# A minibinder at the helical face of a VWFA domain

Target, a VWFA domain-containing protein from Laurasiatheria: MSFLKDVINGAAADIIFLVDSSWSIRKEHFQLVREFLYDVIKSLAAGENDFRFALVWFNGSPHTEFLLNTYRSKQEVLSHVSNMSYTGGSNQTGKGLEYVMQNHLTEAARSRASDGVPQVIVVLTDGHLKDALALPSAELKSTDVKVFAIGVEDADEGALKEIASEPLNMHIFNLENFTHFMT

Starting minibinder, 73 residues: SKYTEYKFKNASDKELIKKIREIVKAPDVEIRRFNYRGRTMFIFDVDGKKYAAVVKRKGNTTTLKIVLVYSSN

Computed backbone of the complex, before any changes:
């Protein structure tokens, strides 16, 4: 069962992926990121539900890949994440979180938060960031938004703990563990 | 994440700092003040844990939400 289903505990959620595309991730490991995204979305899409997905990637600046309302078909989302480009650059994870709050958790972005739909951010990063996390993390933790931190190989555990929602054991995972489950 | 919420009538930043020290039972705790995205935030460390106090002012009510940001343990 997807770890997200254990926490969401419902048939609806808005799920925003925040994906580290910095140089430290490296091109060959970014393929594992694509596979993770595919597998998680496919698992969440199984059965009767109303999950919507958005994706933001970041390096020195954040960029929206698609919005919560860009795709209605789960197959379209799966196709997109399978072919997502790796860009490289510096790691500005805090700017990425700020960007999601500003541009993806609003009614203008078609967030269903005002309808009581759970809001979830899934951050994929190695945590070797160039910016401060305390303020964006504090703002998110003052809300009902759930934040999962998925460590990409050699991840800085301190950074992941600062990002992720409590309890940490339910919101922090290592990407390598998911690739092992695939075999 | 979880938070503890406190409400005050028209509390200044100075009064809030005093209240934070009372709440965490640490009269000498270093509290760093920030203005982030139009809100006052206080960052402080107590017993190896990093906390934030997020301030919202609406009408005569000042709301202080204290959240755990990070724990070393």
């Amino acid at each position: 069962m997807s770890f997200l289903k254990d926490v969401i505990n419902g048939a609806a959620a808005d799920i925003i992926f925040l994906v580290d595309s910095s140089w430290s991730i490296r091109k060959e490991h970014f393929q594992l990121v694509r596979e993770f995204l595919y597998d998680v979305i496919k698992s969440l899409a199984a059965g009767e539900n109303d999950f919507r997905f958005a994706l933001v990637w970041f390096n020195g600046s954040p960029h929206t890949e698609f919005l919560l309302n860009t795709y209605r078909s789960k197959q379209e989302v799966l196709s997109h994440v399978s072919n997502m480009s790796y860009t490289g650059g510096s790691n500005q994870t805090g700017k990425g979180l700020e960007y999601v709050m500003q541009n993806h958790l609003t009614e203008a972005a078609r967030s269903r938060a005002s309808d009581g739909v759970p809001q979830v951010i899934v951050v994929l990063t190695d945590g070797h960031l160039k910016d401060a996390l305390a303020l964006p993390s504090a703002e998110l933790k003052s809300t009902d938004v759930k934040v999962f931190a998925i460590g990409v190989e050699d991840a800085d555990e301190g950074a992941l703990k600062e990002i992720a929602s409590e309890p940490l054991n339910m919101h922090i995972f290592n990407l390598e563990n998911f690739t092992h489950f695939m075999t | 994440s979880k938070y503890t919420e406190y409400k005050f009538k028209n509390a200044s930043d100075k009064e809030l700092i005093k209240k934070i020290r009372e709440i965490v039972k640490a009269p000498d705790v270093e509290i760093r003040r920030f203005n982030y995205r139009g809100r006052t935030m206080f960052i402080f460390d107590v017993d190896g844990k990093k906390y934030a106090a997020v301030v919202k002012r609406k009408g005569n009510t000042t709301t202080l939400k204290i959240v755990l940001v990070y724990s070393s343990n």

The site is largely helical. On the target, hydrophobic Leu135 and Pro136 lie near acidic Glu98 and Glu139, and the surface continues past the small Ala138 and Ser142 to Lys141 and Glu162. The binder covers it with a β-sheet and an adjoining loop. All structures and effects on binding are computed, and none has been tested by experiment.

Each candidate is built on the running best, initially the starting design. Residues numbered up to 73 here belong to the binder, and higher numbers to the target.

## The sheet and the Leu135 patch

Under Lys56 to Glu, predicted affinity for the target holds steady. Neither side chain keeps a contact with the target, which probably explains why reversing the charge matters so little. Lys56 stays.

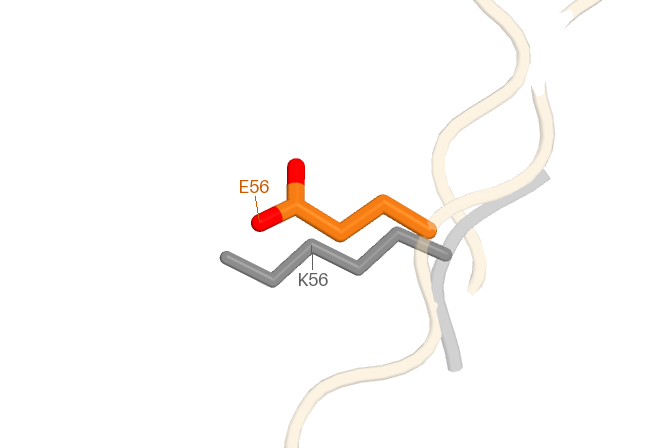
Lys56 to Glu, with no target residue near enough to draw; close-ups show the old side chain in gray, the new in orange and target residues in blue. Each close-up shows one of several predicted models, with close polar atoms joined by dashes; the discussion ignores those that don't recur across predictions.

Following Ser1 to Met together with Met41 to Lys, the modeled complex is much less stable. Ser1 only grazes Glu166, whereas Met41 lies against Leu135 and Glu139. The candidate has no reliable bound position. A charge beside the target's leucine is a plausible cause, though the substitutions are not separated.

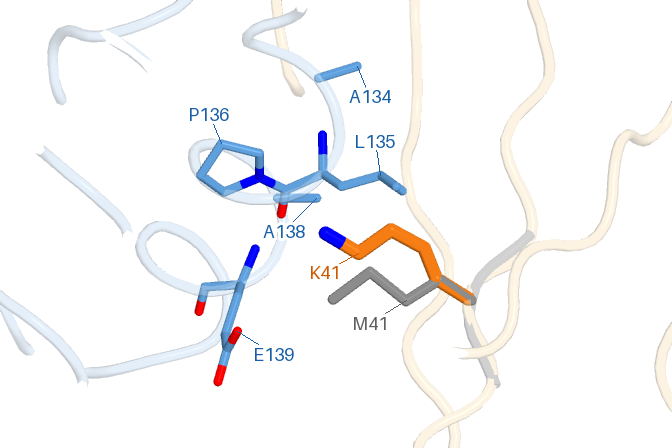
Met41 to Lys, laid onto the earlier design's pose, with target Leu135, Ala138 and Glu139.

Against the target, the Tyr36 to Arg form is predicted to perform far worse than the running best. The tyrosine hydrogen-bonds to Glu98 and rests against it, Leu135, Pro136 and Glu139. With arginine, no convincing complex emerges. Although its charge complements the glutamates, a flexible chain apparently cannot replace the broad ring.

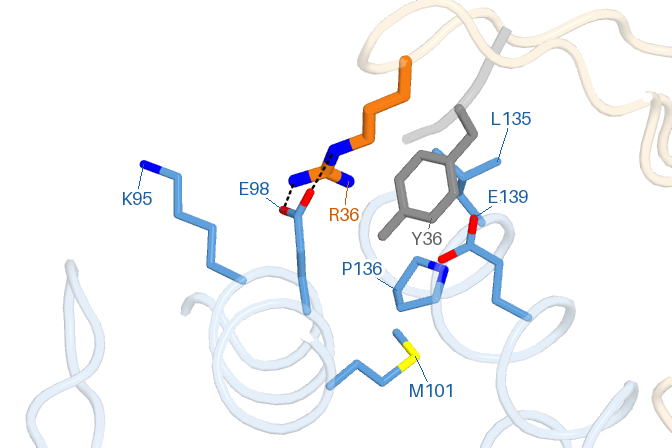
Tyr36 to Arg, with target Glu98, Leu135, Pro136 and Glu139.

## The charged margins

Of the two, the running best and the Lys50 to Arg variant, the better predicted binder is the running best. Lys50 forms a salt bridge with Glu162, but arginine finds no lasting partner, and new packing of Leu68 on Glu166 does not make up the difference. The bridge seems to depend on side-chain geometry as well as charge.

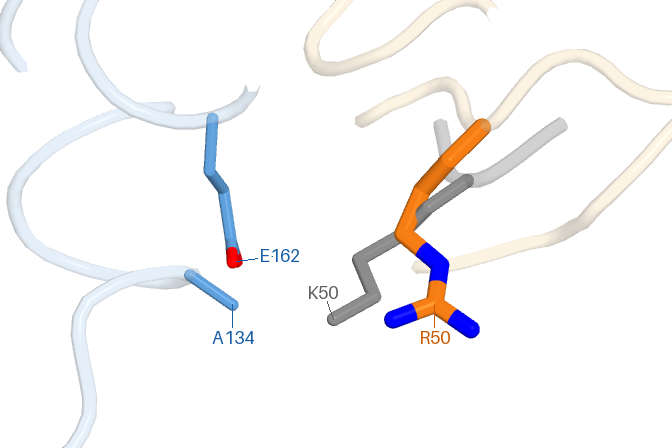
Lys50 to Arg, with target Ala134 and Glu162.

Under Arg37 to His, computed affinity goes down. Arg37 lies along Glu139 and pairs with its charge, while the shorter, mostly neutral histidine hydrogen-bonds to Gln102 instead. Lys2 gains hydrogen bonds to the backbone of Thr143 and Val145, yet the lost salt bridge appears to count for more.

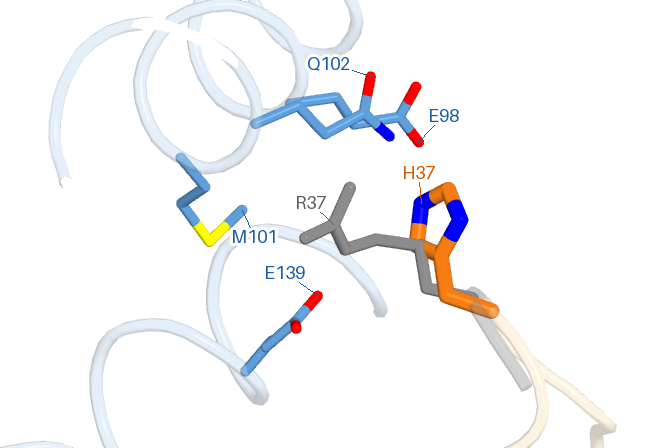
Arg37 to His, with target Glu98, Gln102 and Glu139.

## Across the sheet, from Leu135 to Glu162

Following Lys2 to Phe and Phe34 to Trp, the predicted complex is far less stable. Lys2 has no persistent contact in the running best, while Phe34 sits on Leu135. The candidate's placement becomes uncertain. The larger indole may crowd the leucine, but an effect of Phe2 cannot be excluded.

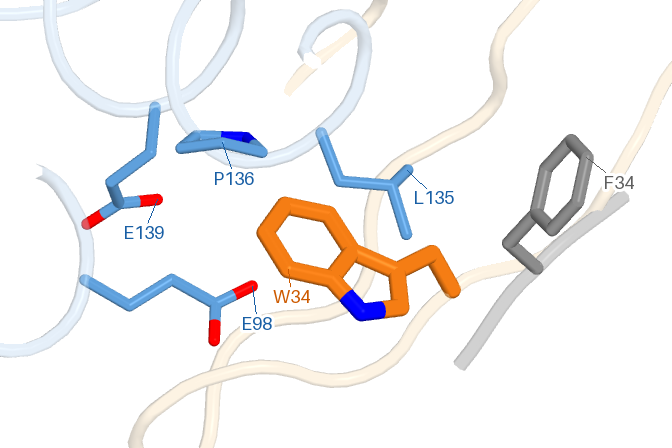
Phe34 to Trp, with target Leu135, Pro136 and Glu139.

The form carrying Val54 to Tyr and Tyr70 to Gln is expected to perform much worse than the running best. Val54 meets Ser142, and Tyr70 covers Gly158, Lys161 and Glu162. No dependable arrangement is found for the candidate. It adds bulk where the sheet approaches a helix and removes a ring elsewhere, and either could be responsible.

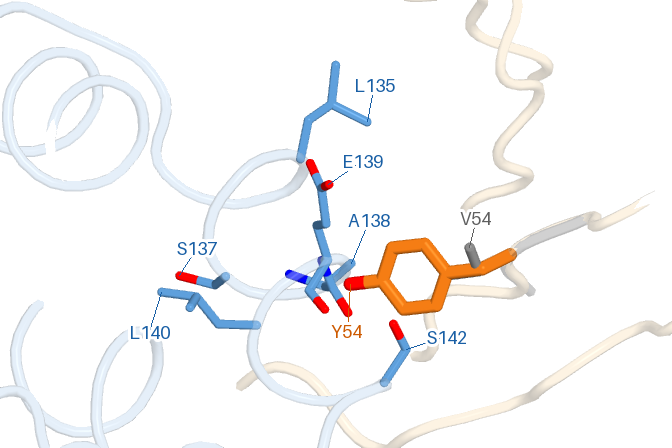
Val54 to Tyr, laid onto the earlier design's pose, with target Ala138, Glu139 and Ser142.

Between the running best and the variant with Lys50 to Arg and Ala52 to Ser, the better predicted binder is the running best, by a wide margin. The original residues contact Glu162 and Ala138 respectively, and the variant has no well-defined complex. Since Arg50 alone costs less, serine probably adds to the damage, perhaps by pressing a polar hydroxyl against the methyl of Ala138.

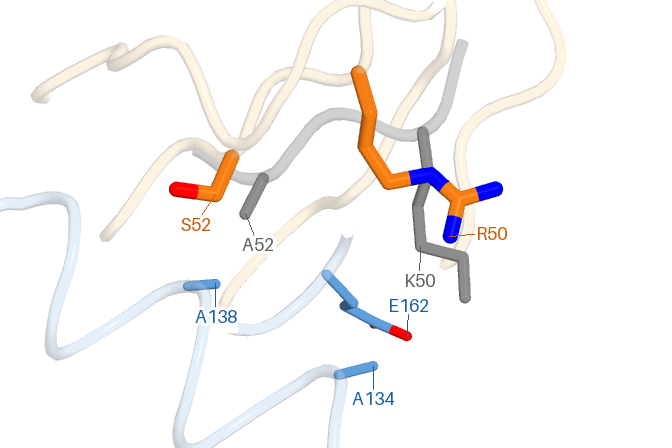
Lys50 to Arg and Ala52 to Ser, with target Ala134, Ala138 and Glu162.

## Around Glu139 and Leu135

Under Arg39 to Lys, predicted affinity goes up. The arginine makes no steady contact, whereas lysine joins Arg37 in forming a salt bridge with Glu139, the likely source of the gain. Elsewhere, Lys2 bonds to the backbone of Thr143 and Val145, and Ala52 loses touch with Ala138. This candidate becomes the running best.

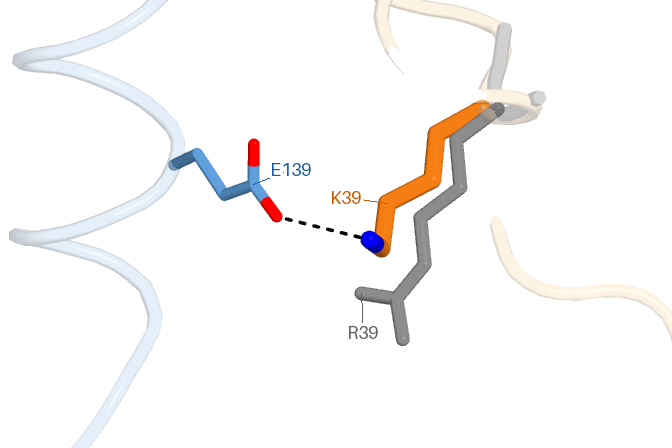
Arg39 to Lys, with target Glu139.

Following Lys2 to Leu with Tyr36 to His, the modeled complex is less stable. Leu2 gives up the lysine's backbone hydrogen bonds and its packing on Asp144, and Tyr3 leaves Ser142. His36 keeps the tyrosine's packing partners and adds a hydrogen bond to Glu139. The visible losses are thus near the binder's N-terminus, although the smaller ring may also contribute.

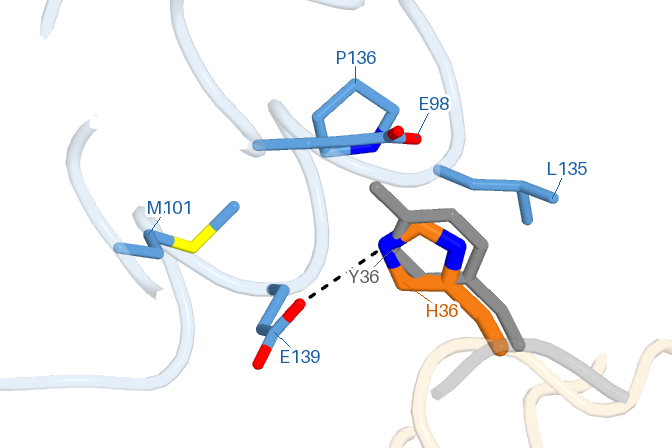
Tyr36 to His, with target Glu98, Leu135, Pro136 and Glu139.

Against the target, the Ile43 to Leu form is predicted to outperform the running best. Both isomers rest on Leu135, and Lys2 loses its bond to Val145, so the contacts do not explain the gain. Leucine's different branching may simply fit better. Leu43 is carried forward.

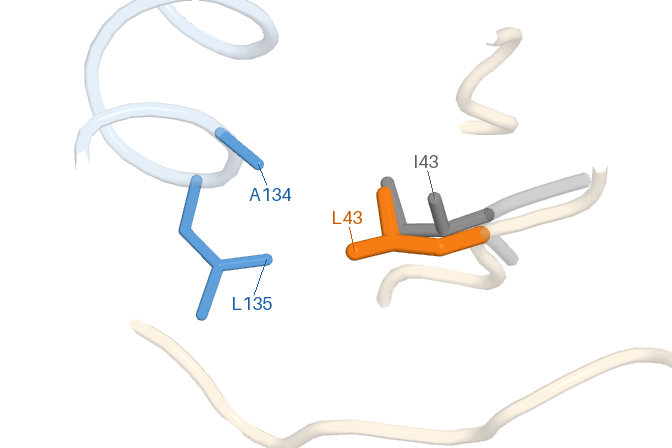
Ile43 to Leu, with target Ala134 and Leu135.

Of the running best and the variant with Phe34 to His and Met41 to Ile, the better computed binder is the variant. Both new residues stay on Leu135. Position 41 no longer reaches Glu139, and Ala52 returns to Ala138. A smaller ring and a β-branched, strand-favoring residue may let the sheet settle more closely, but neither can be credited alone. Both are kept.

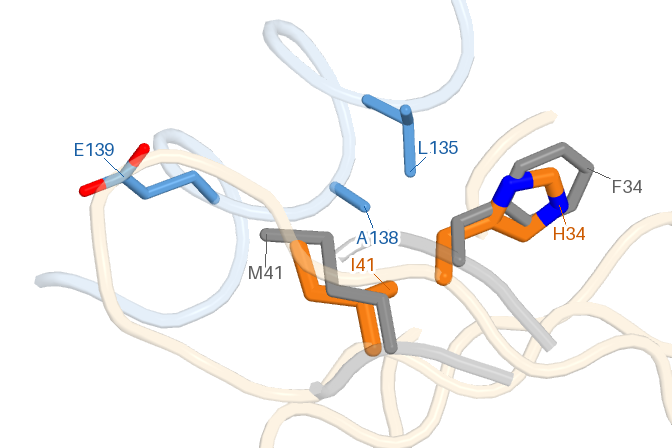
Phe34 to His and Met41 to Ile, with target Leu135, Ala138 and Glu139.

Under Tyr36 to Phe combined with Arg37 to Glu, expected affinity falls sharply. Phe36 preserves the ring's packing and also touches Met101, while Ile41 gains Ala138. Glu37 hydrogen-bonds to Gln102, but it forfeits the salt bridge with Glu139 and brings negative charge close to Glu98. The charge reversal is the likelier cause, consistent with the His37 result, though the missing hydroxyl is not tested separately.

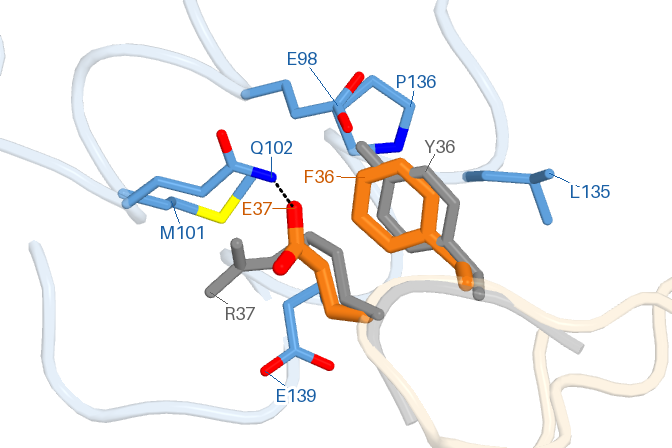
Tyr36 to Phe and Arg37 to Glu, with target Glu98, Gln102, Leu135 and Glu139.

## The Ser142 side and the binder's N-terminus

Following Lys2 to Asn and Lys65 to Arg, the predicted complex is more stable. Lys2 has by now lost its steady contacts, whereas Asn2 nestles against Lys141 and Ser165 and hydrogen-bonds to Ser165 and the backbone of Glu166. Arg65 retains the lysine's packing and backbone hydrogen bond at Ser142. Tyr3 gains Thr143, and Ala52 parts from Ala138. The new contacts point toward asparagine, without isolating it, and the pair enters the running best.

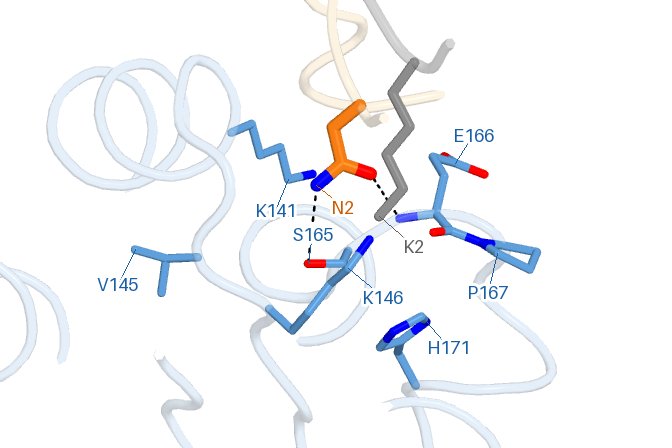
Lys2 to Asn, with target Lys141, Ser165 and Glu166.

The form with Val54 to His and Arg65 to Phe is predicted to fare far worse than the running best. Val54 fits against Ala138 and Ser142, and Arg65 bonds to the serine's backbone. The candidate cannot be placed reliably on the target. Phenylalanine's side chain offers no hydrogen-bond donor, and histidine, like tyrosine earlier, may be too large for position 54.

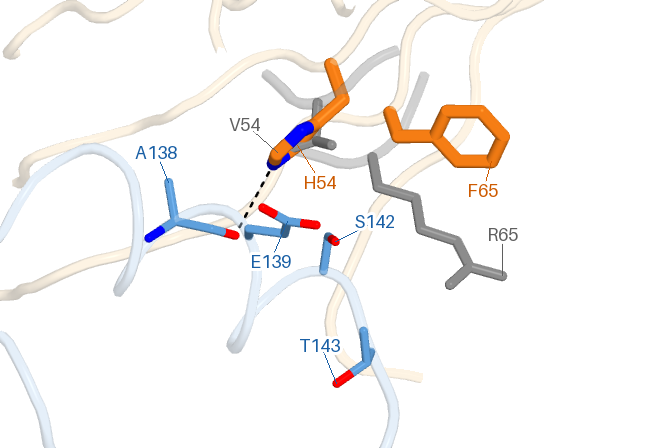
Val54 to His and Arg65 to Phe, with target Ala138, Glu139 and Ser142.

Of the present running best and its Lys56 to Glu variant, neither is the better predicted binder. Position 56 again stays clear of the target, and a regained hydrogen bond from Tyr36 to Glu98 brings no evident benefit. Lys56 is retained.

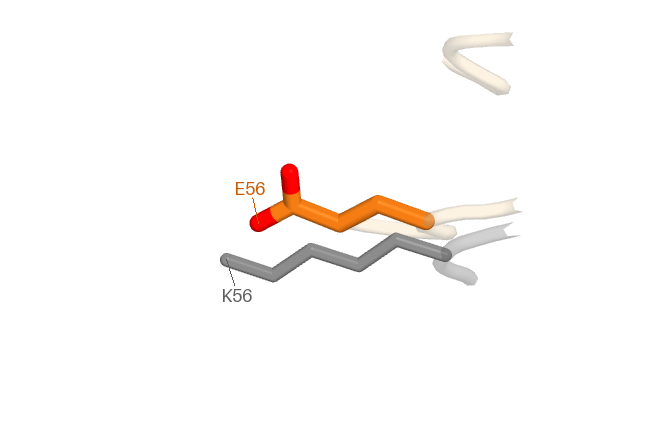
Lys56 to Glu, with no target residue close enough to be shown.

## The interface as a whole

The best design overall: SNYTEYKFKNASDKELIKKIREIVKAPDVEIRRHNYRGKTIFLFDVDGKKYAAVVKRKGNTTTLRIVLVYSSN

It carries Asn2, His34, Lys39, Ile41, Leu43 and Arg65. It is predicted to bind far better than the starting design, and its interface is modeled with confidence.

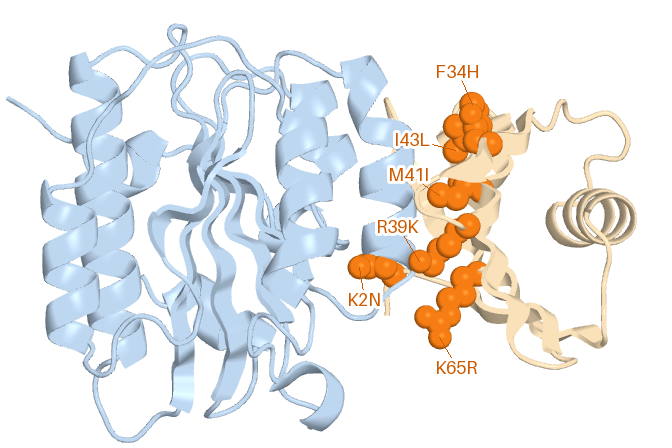
The final complex, with the target pale blue, the binder pale orange and side chains that differ from the start as orange spheres.

The predictions favor a close-fitting cover for the target's Leu135, supplied by His34, Ile41 and Leu43, with the Tyr36 ring extending over Pro136. They favor positive charge toward Glu139, from Arg37 and Lys39, and prefer lysine to arginine at position 50, although its bridge to Glu162 does not persist in the final model.

Around Ala138, Lys141 and Ser142, the favored surface is compact: Ala52 and valines 54, 67 and 69, the last also bonding to Lys141 through its backbone. Tyr70 covers the neighboring helix. At the edge, the models favor hydrogen-bonding side chains, with Asn2 toward Ser165, Tyr3 toward Asp144 and Arg65 toward the Ser142 backbone.

The clearest things to avoid are arginine at position 36 and loss of the positive charge at 37. Paired substitutions also argue, less directly, against lysine at 41, tryptophan at 34, serine at 52, rings at 54 and hydrophobic residues at 2 or 65.